The target is the bacterial protein FurA.

Target sequence: MKSQKTRFETIIQKLRDNGHKITPQRIAIVKIIAKSIGHPSVEDIYHQIKIDFPTMSLATVYRNIVLIKSLGEVLELGFPDGSNRYDGNKPYPHPHVICIKCKKIVDPDLDSLDNMTKEVEEETNFKILNHRLDFFGICSNCLAKKV

Starting binder: MKRFDTLEDAFLFIMKQARKTKSPKTKEALEAVLIAPDDPGEYSNEFVRLSYDEDDGAYYLEILQ

Predicted complex (target, then binder):
């Protein structure tokens, strides 16, 4: 039976391979990033971390996120207001749907993305290396809350 | 030039600047300071210089752009 590494194990191994110490604090941060439930912000991760590590600073959380990003193991979703979100579960380019009301982010499962990429290559004669594809709308919870 | 009593205060300021800037190059340069070898104390790149003054006992940050 072939064993596959989890995202957590992959990130930890990458940190170890690049000479970084694996402390309890860092393990806790990596666990949250590997799952990336709700595409957390720095503040979201910080608030979760403070439950078990009440003296950890926001700067320390941010430094760890930037480190993991530098290793290619977390995707940063940039927003104009600086409220960036992070995805360590799928650290590669993929589509996102953002609610303009509550800022919830979900990952749509789009089967047609590969075909769209091929169409762009055929039309432009470019080799496509990367993409950014964001959808902006109103989530079901916000639709249910009448104006 | 900005003066900080501790490295942690300097890192907090750098984090705030990196989150504010609209320049991808400036953001990358600021973040490079944050992930330089553990507790660098001193670091310089094209856009940023962080240094420690032993006589003053303080850290100085200079944003060059």
């Amino acid at each position: 039976m072939k064993s596959q590494k989890t995202r957590f194990e992959t990130i930890i191994q990458k940190l170890r391979d690049n000479g970084h110490k694996i402390t309890p604090q860092r393990i806790a941060i990596v666990k949250i990033i590997a799952k990336s439930i709700g595409h957390p912000s720095v503040e979201d991760i910080y608030h979760q971390i403070k439950i078990d590590f009440p003296t950890m600073s926001l700067a320390t959380v941010y430094r760890n996120i930037v480190l993991i990003k530098s290793l290619g193991e977390v995707l940063e979703l940039g927003f104009p207001d600086g409220s960036n979100r992070y995805d360590g579960n799928k650290p590669y380019p993929h589509p996102h749907v953002i609610c303009i009301k509550c800022k919830k982010i979900v990952d749509p499962d789009l089967d047609s993305l590969d075909n769209m990429t091929k169409e762009v290559e055929e039309e432009t004669n470019f080799k496509i290396l990367n993409h950014r594809l964001d959808f902006f709308g109103i989530c079901s919870n916000c639709l249910a809350k009448k104006v | 030039m900005k003066r900080f009593d501790t490295l942690e205060d300097a890192f907090l300021f750098i984090m705030k600047q990196a989150r504010k800037t609209k320049s991808p190059k400036t953001k990358e340069a600021l973040e490079a300071v944050l992930i330089a070898p553990d507790d660098p104390g001193e670091y310089s790149n094209e856009f940023v210089r962080l240094s420690y003054d032993e006589d003053d006992g303080a850290y100085y940050l200079e944003i060059l752009q």

All structures and binding effects described here were computed, and none was measured.

## Mutant 1

M15L/L34M/E46R was made on the starting binder, the first template (the best design so far). Binder M15, in helix 1, packed on target L58 and Y62. L34, in helix 2, packed on target Y62 and R63 and hydrogen-bonded to R63 through backbone, while loop residue E46 had no lasting contact.

Predicted binding was reduced, so the template stayed. L15 and M34 kept the same partners, but binder R19 stopped packing on target Y62, perhaps reflecting a poorer fit around that ring.

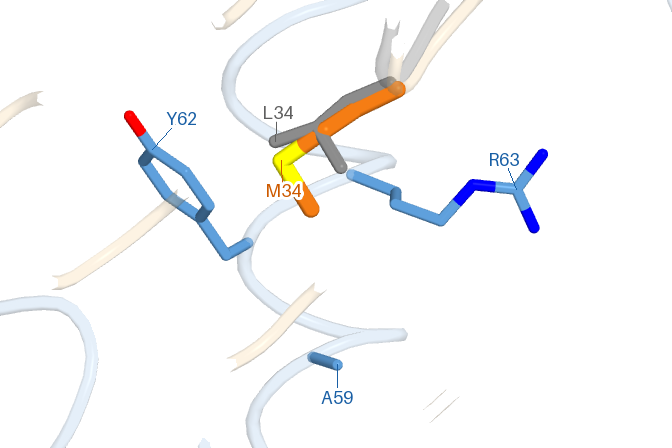
L34M beside target A59, Y62 and R63, with the old side chain gray, the new one orange and target residues blue. Here and below, any dashes link polar atoms that lie close in one sampled model; only those that persist from model to model count as bonds in the text.

## Mutant 2

F11W/P37S enlarged a helix 1 aromatic that lay against target R63 and replaced a loop proline with no regular partner.

The mutant ranked better and became the template. W11 still packed on R63, S37 made no steady contact, and binder D38 gained a salt bridge to R63. A broader ring may support the arginine better, or losing proline may have let the loop bring D38 closer.

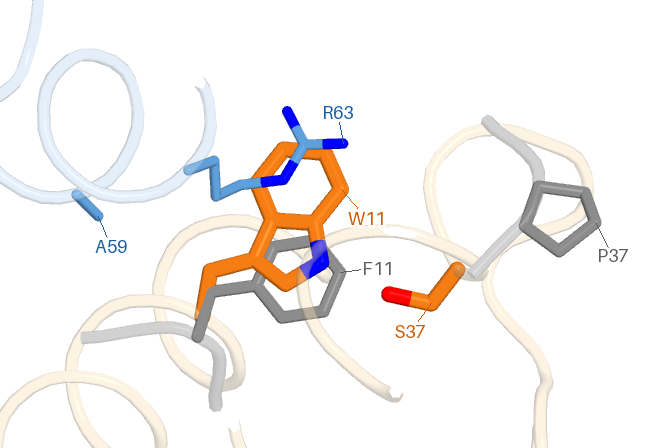
F11W/P37S with target A59 and R63.

## Mutant 3

In A18D/K27Q/D38N, binder A18 had grazed target Y62, K27 had paired with target E76 near K69, and D38 had packed and paired with target R63.

The predicted loss was large, and no reliable pose emerged. Neutralizing two salt-bridging residues while placing a carboxylate beside the tyrosine ring could explain it.

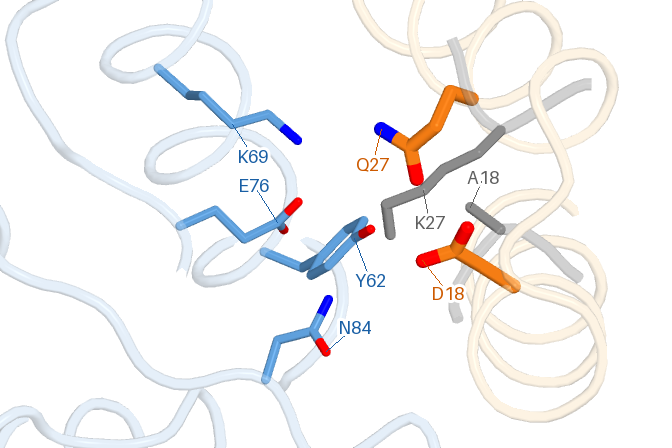
A18D/K27Q laid onto the template's pose, near target Y62, K69 and E76.

## Mutant 4

M15L/L34Y/I35V altered the binder's hydrophobic face: M15 against target L58 and Y62, L34 against Y62 and R63, and I35 against V66 and L67.

It ranked far worse and could not be placed with confidence. Tyrosine may have crowded the target helix, while the shorter valine may have left a gap.

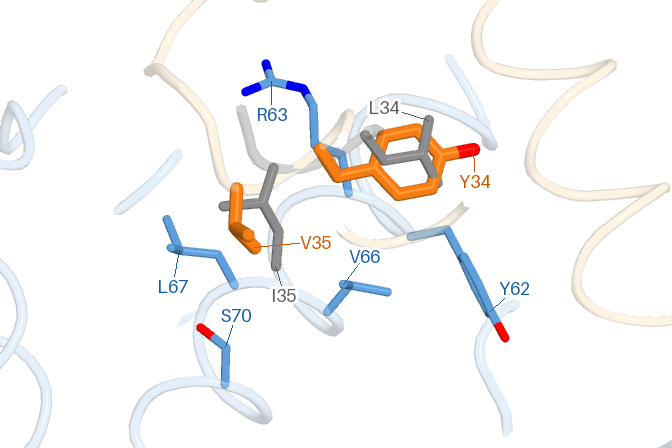
L34Y/I35V with target Y62, R63, V66 and L67.

## Mutant 5

R19Q/D38G/F47L removed binder R19, which paired with target E43 and packed on Y62, and D38, the partner of target R63. Loop residue F47 had no steady contact.

These swaps were expected to reduce affinity. Q19 only brushed target V42, Y62, G82 and N84, and G38 barely reached R63. New hydrogen bonds, from binder E8 to target T60 and through backbone between binder I35 and R63, apparently did not repay the lost packing and salt bridges.

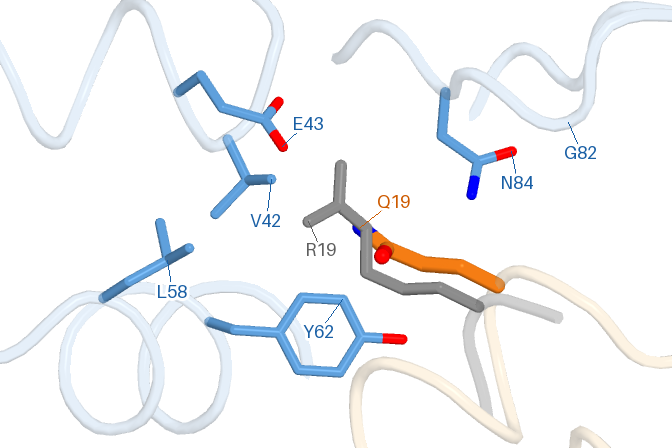
R19Q among target V42, E43, Y62, G82 and N84.

## Mutant 6

E8D/A18S/R19L changed helix 1. Binder E8 hydrogen-bonded to target S57, A18 lightly touched Y62, and R19 bridged to E43 while packing on Y62.

Predicted binding was improved, making this the new template. D8 kept the S57 bond, S18 packed on and hydrogen-bonded to Y62, and L19 packed on Y62 and N84. Binder E31 gave up its own Y62 bond, and L34 gained contact with target V66. A snugger fit around the tyrosine probably outweighed the lost salt bridge, though no swap was tested alone.

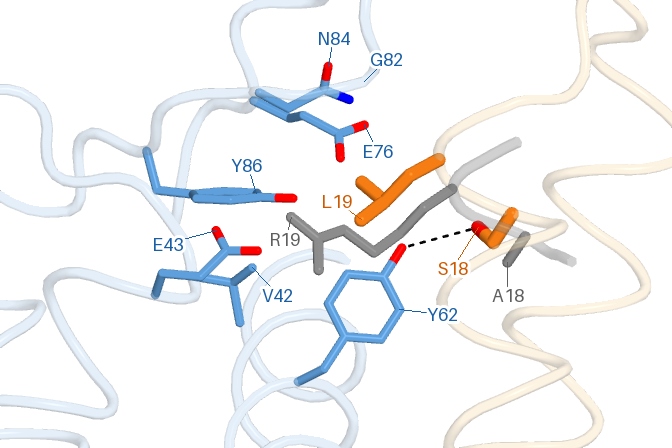
A18S/R19L with target E43, Y62 and N84.

## Mutant 7

V33A/D38G/F47L combined swaps at two binder positions lacking steady contacts, V33 in helix 2 and F47, with removal of the aspartate facing target R63.

Predicted binding fell sharply, leaving no dependable pose. Losing the salt bridge probably contributed, but mutant 5 had held a pose with D38G/F47L. V33A may have loosened the binder's own fold, or this template may have been less tolerant.

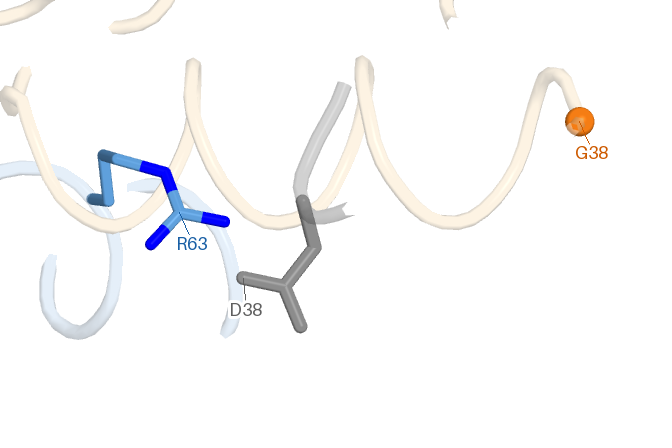
D38G laid onto the template's pose, beside target R63.

## Mutant 8

S18A/E31K/D38Q replaced binder S18, bonded to target Y62; E31, which packed on target V66 and paired with K69 near E76; and D38, paired with R63.

The mutant ranked far worse, with its placement uncertain. Alanine at 18 had been tolerated earlier, so the likelier causes were a lysine facing target K69 and the missing charge opposite R63.

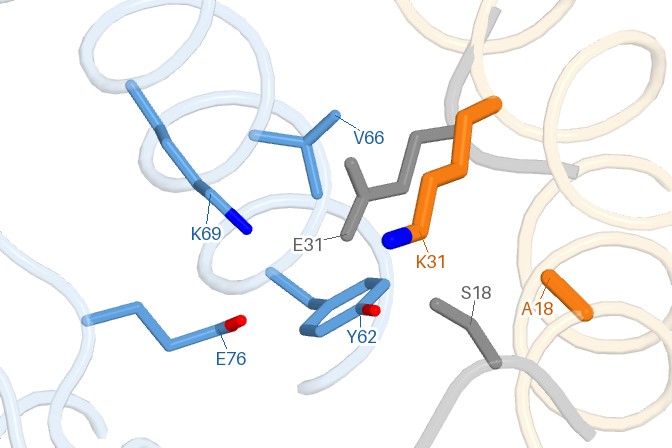
S18A/E31K with target Y62, V66, K69 and E76.

## Mutant 9

S18H/K27L put a ring in place of the serine contacting target Y62, and a hydrocarbon in place of the lysine paired with target E76.

A large predicted loss followed. H18 still packed on and bonded to Y62, but L27 found no stable partner. The binder shifted, separating its D8 from target S57 and its L19 from N84. Histidine's bulk, the missing salt bridge or both may have displaced it.

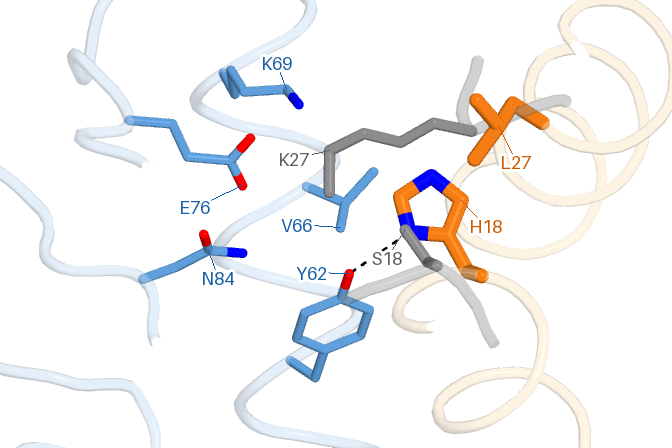
S18H/K27L with target Y62, K69, E76 and N84.

## Mutant 10

In L19H/K22Y/K27H, binder L19 had rested on target Y62 and N84, loop residue K22 had skimmed P80, and K27 had paired with E76.

Predicted affinity was greatly reduced, and the binding mode was unresolved. Histidine, polar and mostly uncharged, probably replaced neither leucine's packing nor lysine's charge.

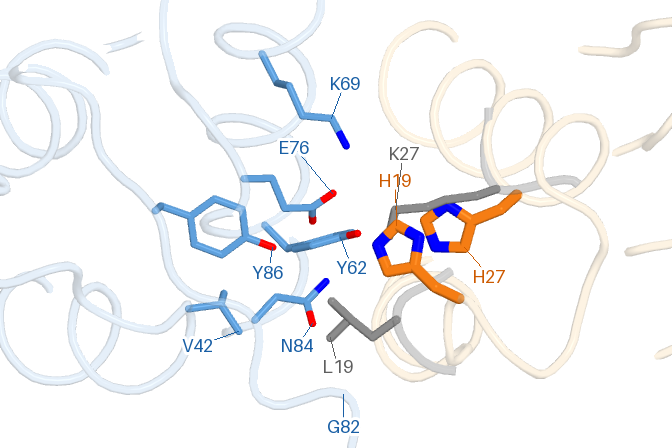
L19H/K27H laid onto the template's pose, near target Y62, E76 and N84.

## Mutant 11

W11F/M15D restored the original aromatic against target R63 and put an acid where methionine packed on target L58 and Y62.

It ranked far worse and yielded no trustworthy pose. Because the starting binder had docked with F11, suspicion fell mainly on D15: burying a charge against hydrophobic side chains is costly.

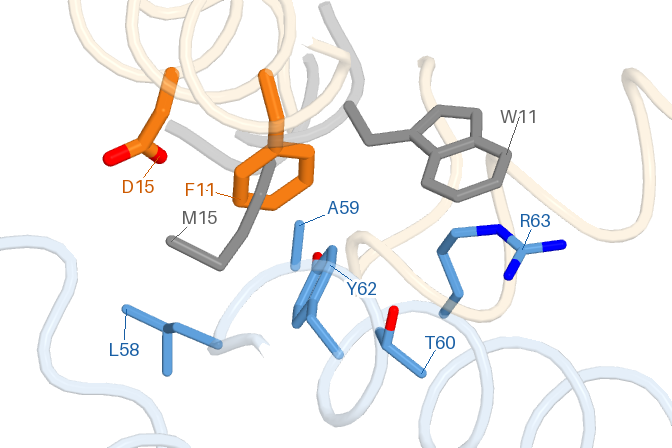
W11F/M15D laid onto the template's pose, near target L58, Y62 and R63.

## Mutant 12

K27A/E31A trimmed the helix 2 residues that paired with target E76 and K69, respectively; E31 also packed on V66.

The pair was expected to reduce affinity greatly. A27 made no lasting contact and A31 only grazed V66. Each original residue had also sat near a like charge, but the salt bridges and packing apparently outweighed that repulsion.

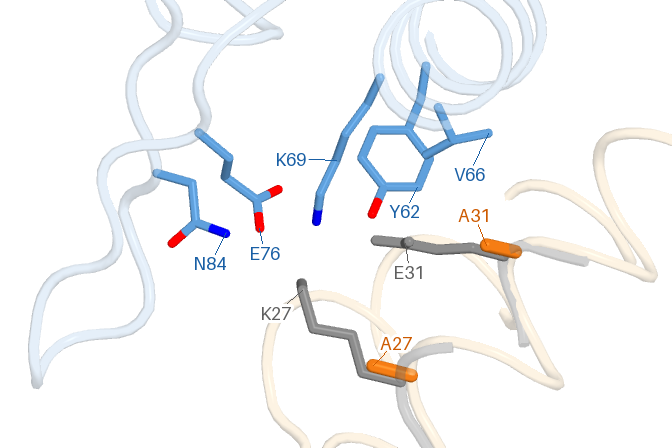
K27A/E31A with target V66, K69 and E76.

## Mutant 13

A36E/F47L/R49T changed binder residues in helix 2, a loop and strand 3, none in steady contact with the target.

The result was a predicted gain, and this mutant became the template. The new residues made no steady contacts either, so the interface did not explain the improvement. Effects on the binder's fold or overall charge were possible.

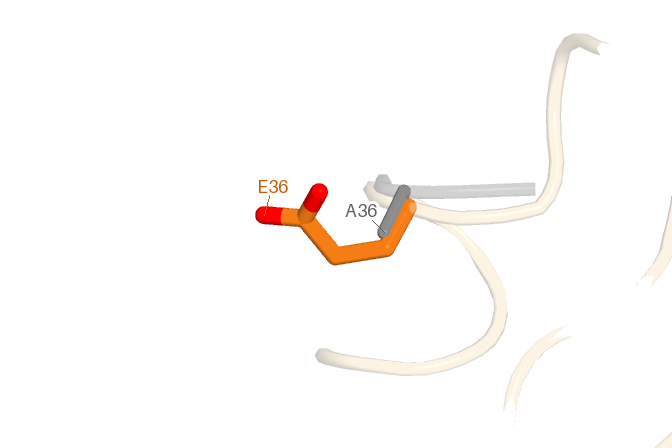
A36E, with no target residue close enough to be drawn.

## Mutant 14

S18T/E31Q/S37H added a methyl to the serine at target Y62, neutralized the glutamate at target K69 and V66, and enlarged a loop residue that barely met R63.

Predicted binding was much reduced. T18 kept the Y62 hydrogen bond without the packing, Q31 bonded to Y62 and K69 and still touched V66, and H37 remained marginal. Binder L19 lost Y62 and L34 lost V66. Hydrogen bonds apparently could not substitute for a salt bridge and close packing.

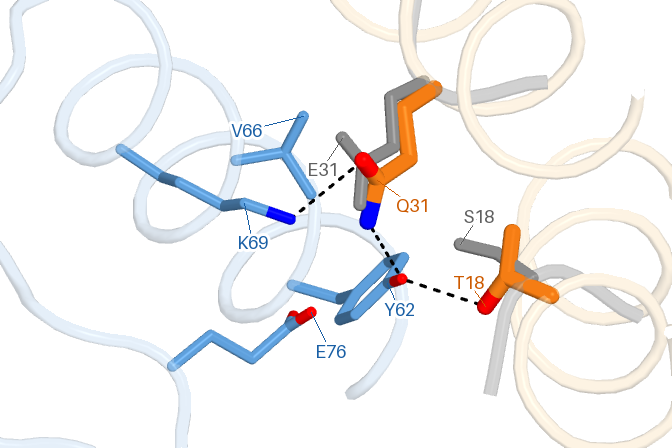
S18T/E31Q with target Y62, V66 and K69.

## Mutant 15

M15L/E31D/L34H altered binder M15, on target L58 and Y62; E31, on V66 and K69; and L34, on Y62, R63 and V66.

This combination ranked far worse, with no credible pose. Aspartate kept the charge but may have lacked the reach, and histidine brought polarity into a largely hydrophobic contact.

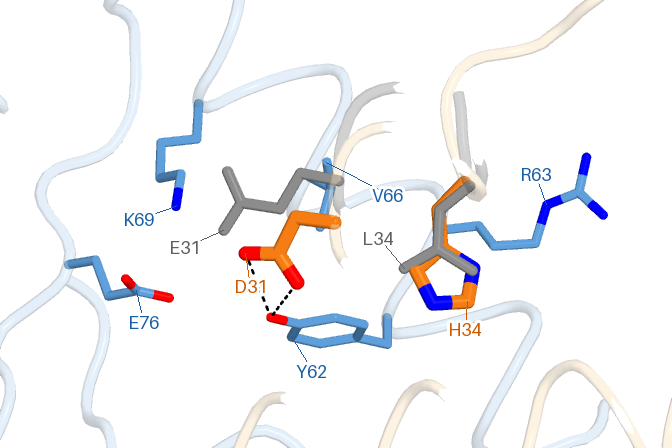
E31D/L34H with target Y62, R63, V66 and K69.

## Mutant 16

L12H/D38G/T49I replaced a helix 1 leucine packed on target L58, the aspartate paired with target R63, and a strand residue without steady contact.

Predicted affinity dropped steeply, and no pose was well supported. Weakening the hold on both L58 and R63 was a plausible cause.

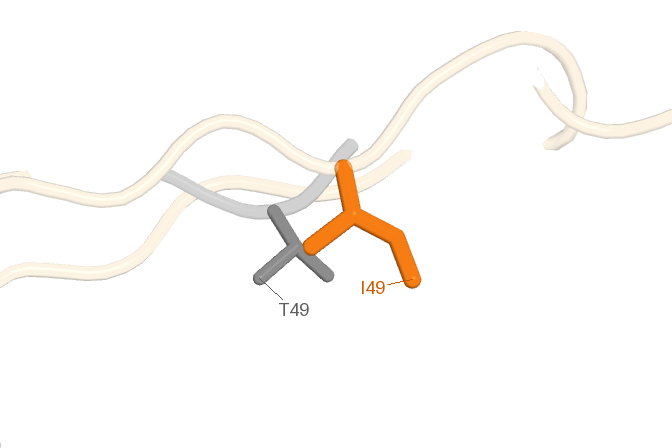
T49I laid onto the template's pose, with no target residue close enough to be drawn.

## Mutant 17

In S18P/L19H/S37F, binder S18 had bonded to target Y62, L19 had packed on Y62, G82 and N84, and S37 had brushed R63.

The predicted loss was large. P18 scarcely touched Y62, H19 retained only G82, and F37 still just brushed R63. Binder W11 gained target A59, but D38 lost its salt bridge. Proline lacks a hydroxyl and may also have distorted helix 1.

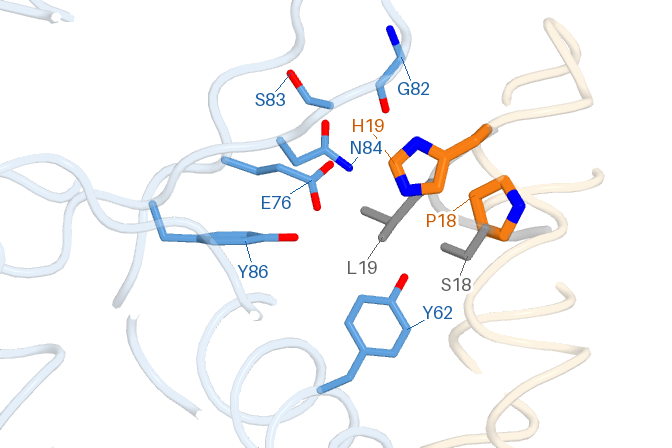
S18P/L19H with target Y62, G82 and N84.

## Mutant 18

M15L/E31V placed branched hydrophobic residues where binder M15 met target L58 and Y62, and where E31 met V66 and K69.

The mutant ranked far worse and lacked a convincing pose. L15 had kept its contacts in mutant 1, so valine's inability to pair with K69 was the stronger suspect.

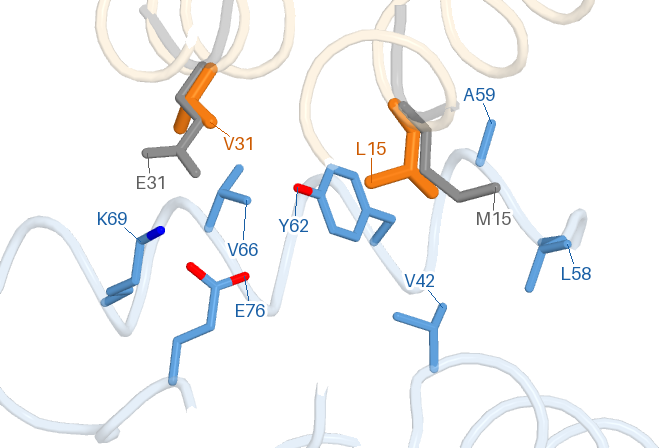
M15L/E31V laid onto the template's pose, near target L58, Y62, V66 and K69.

## Mutant 19

E31N/S37E/D38F removed the binder acids paired with target K69 and R63, and added one at position 37, which lightly touched R63.

Predicted binding was greatly reduced. N31 kept only the V66 packing, F38 had no steady partner, and binder L34 lost V66. E37 barely reached R63, suggesting that an acid there could not stand in for D38.

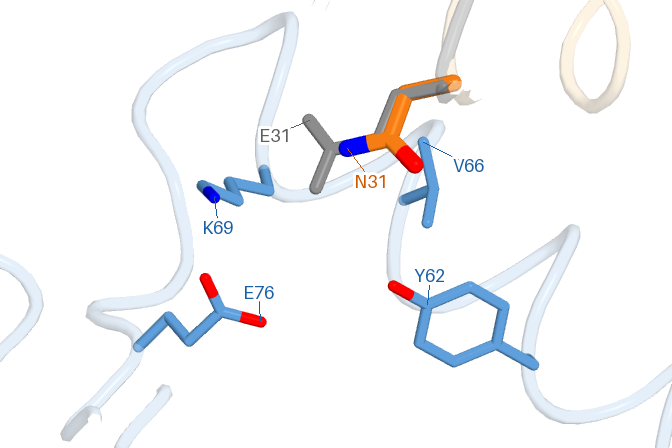
E31N with target Y62, V66, K69 and E76.

## The resulting design

Mutant 13 was the best overall, carrying E8D/F11W/A18S/R19L/A36E/P37S/F47L/R49T. It ranked far better than the starting binder, with a confidently predicted interface.

Final binder: MKRFDTLDDAWLFIMKQSLKTKSPKTKEALEAVLIESDDPGEYSNELVTLSYDEDDGAYYLEILQ

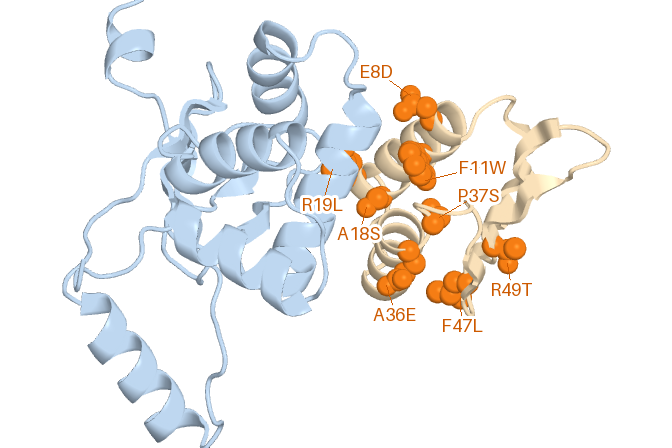
The final complex, with the target pale blue, the binder pale orange and side chains that differ from the start as orange spheres.

## What FurA wants from a binder

The predictions favored hydrophobic cover for the target helix running from L58 to L67. Binder L12 and M15 covered L58; M15, L19 and L34 surrounded Y62; L34 and I35 covered V66, with I35 reaching L67; and W11 lay against R63. A small hydroxyl at binder position 18 suited Y62, and D8 bonded to target S57.

Around this patch, the predictions favored complementary charges: binder K27 for target E76, a full-length glutamate at 31 for K69, and D38 for R63. The salt bridge to target E43 appeared dispensable when position 19 packed well as leucine.

They disfavored mutants that removed those three charges, put polar or charged residues at binder positions 12, 15, 19 or 34, or placed anything larger than serine at 18. Every mutant containing M15L also ranked worse. Since swaps always came in groups, these preferences for individual positions remain inferences.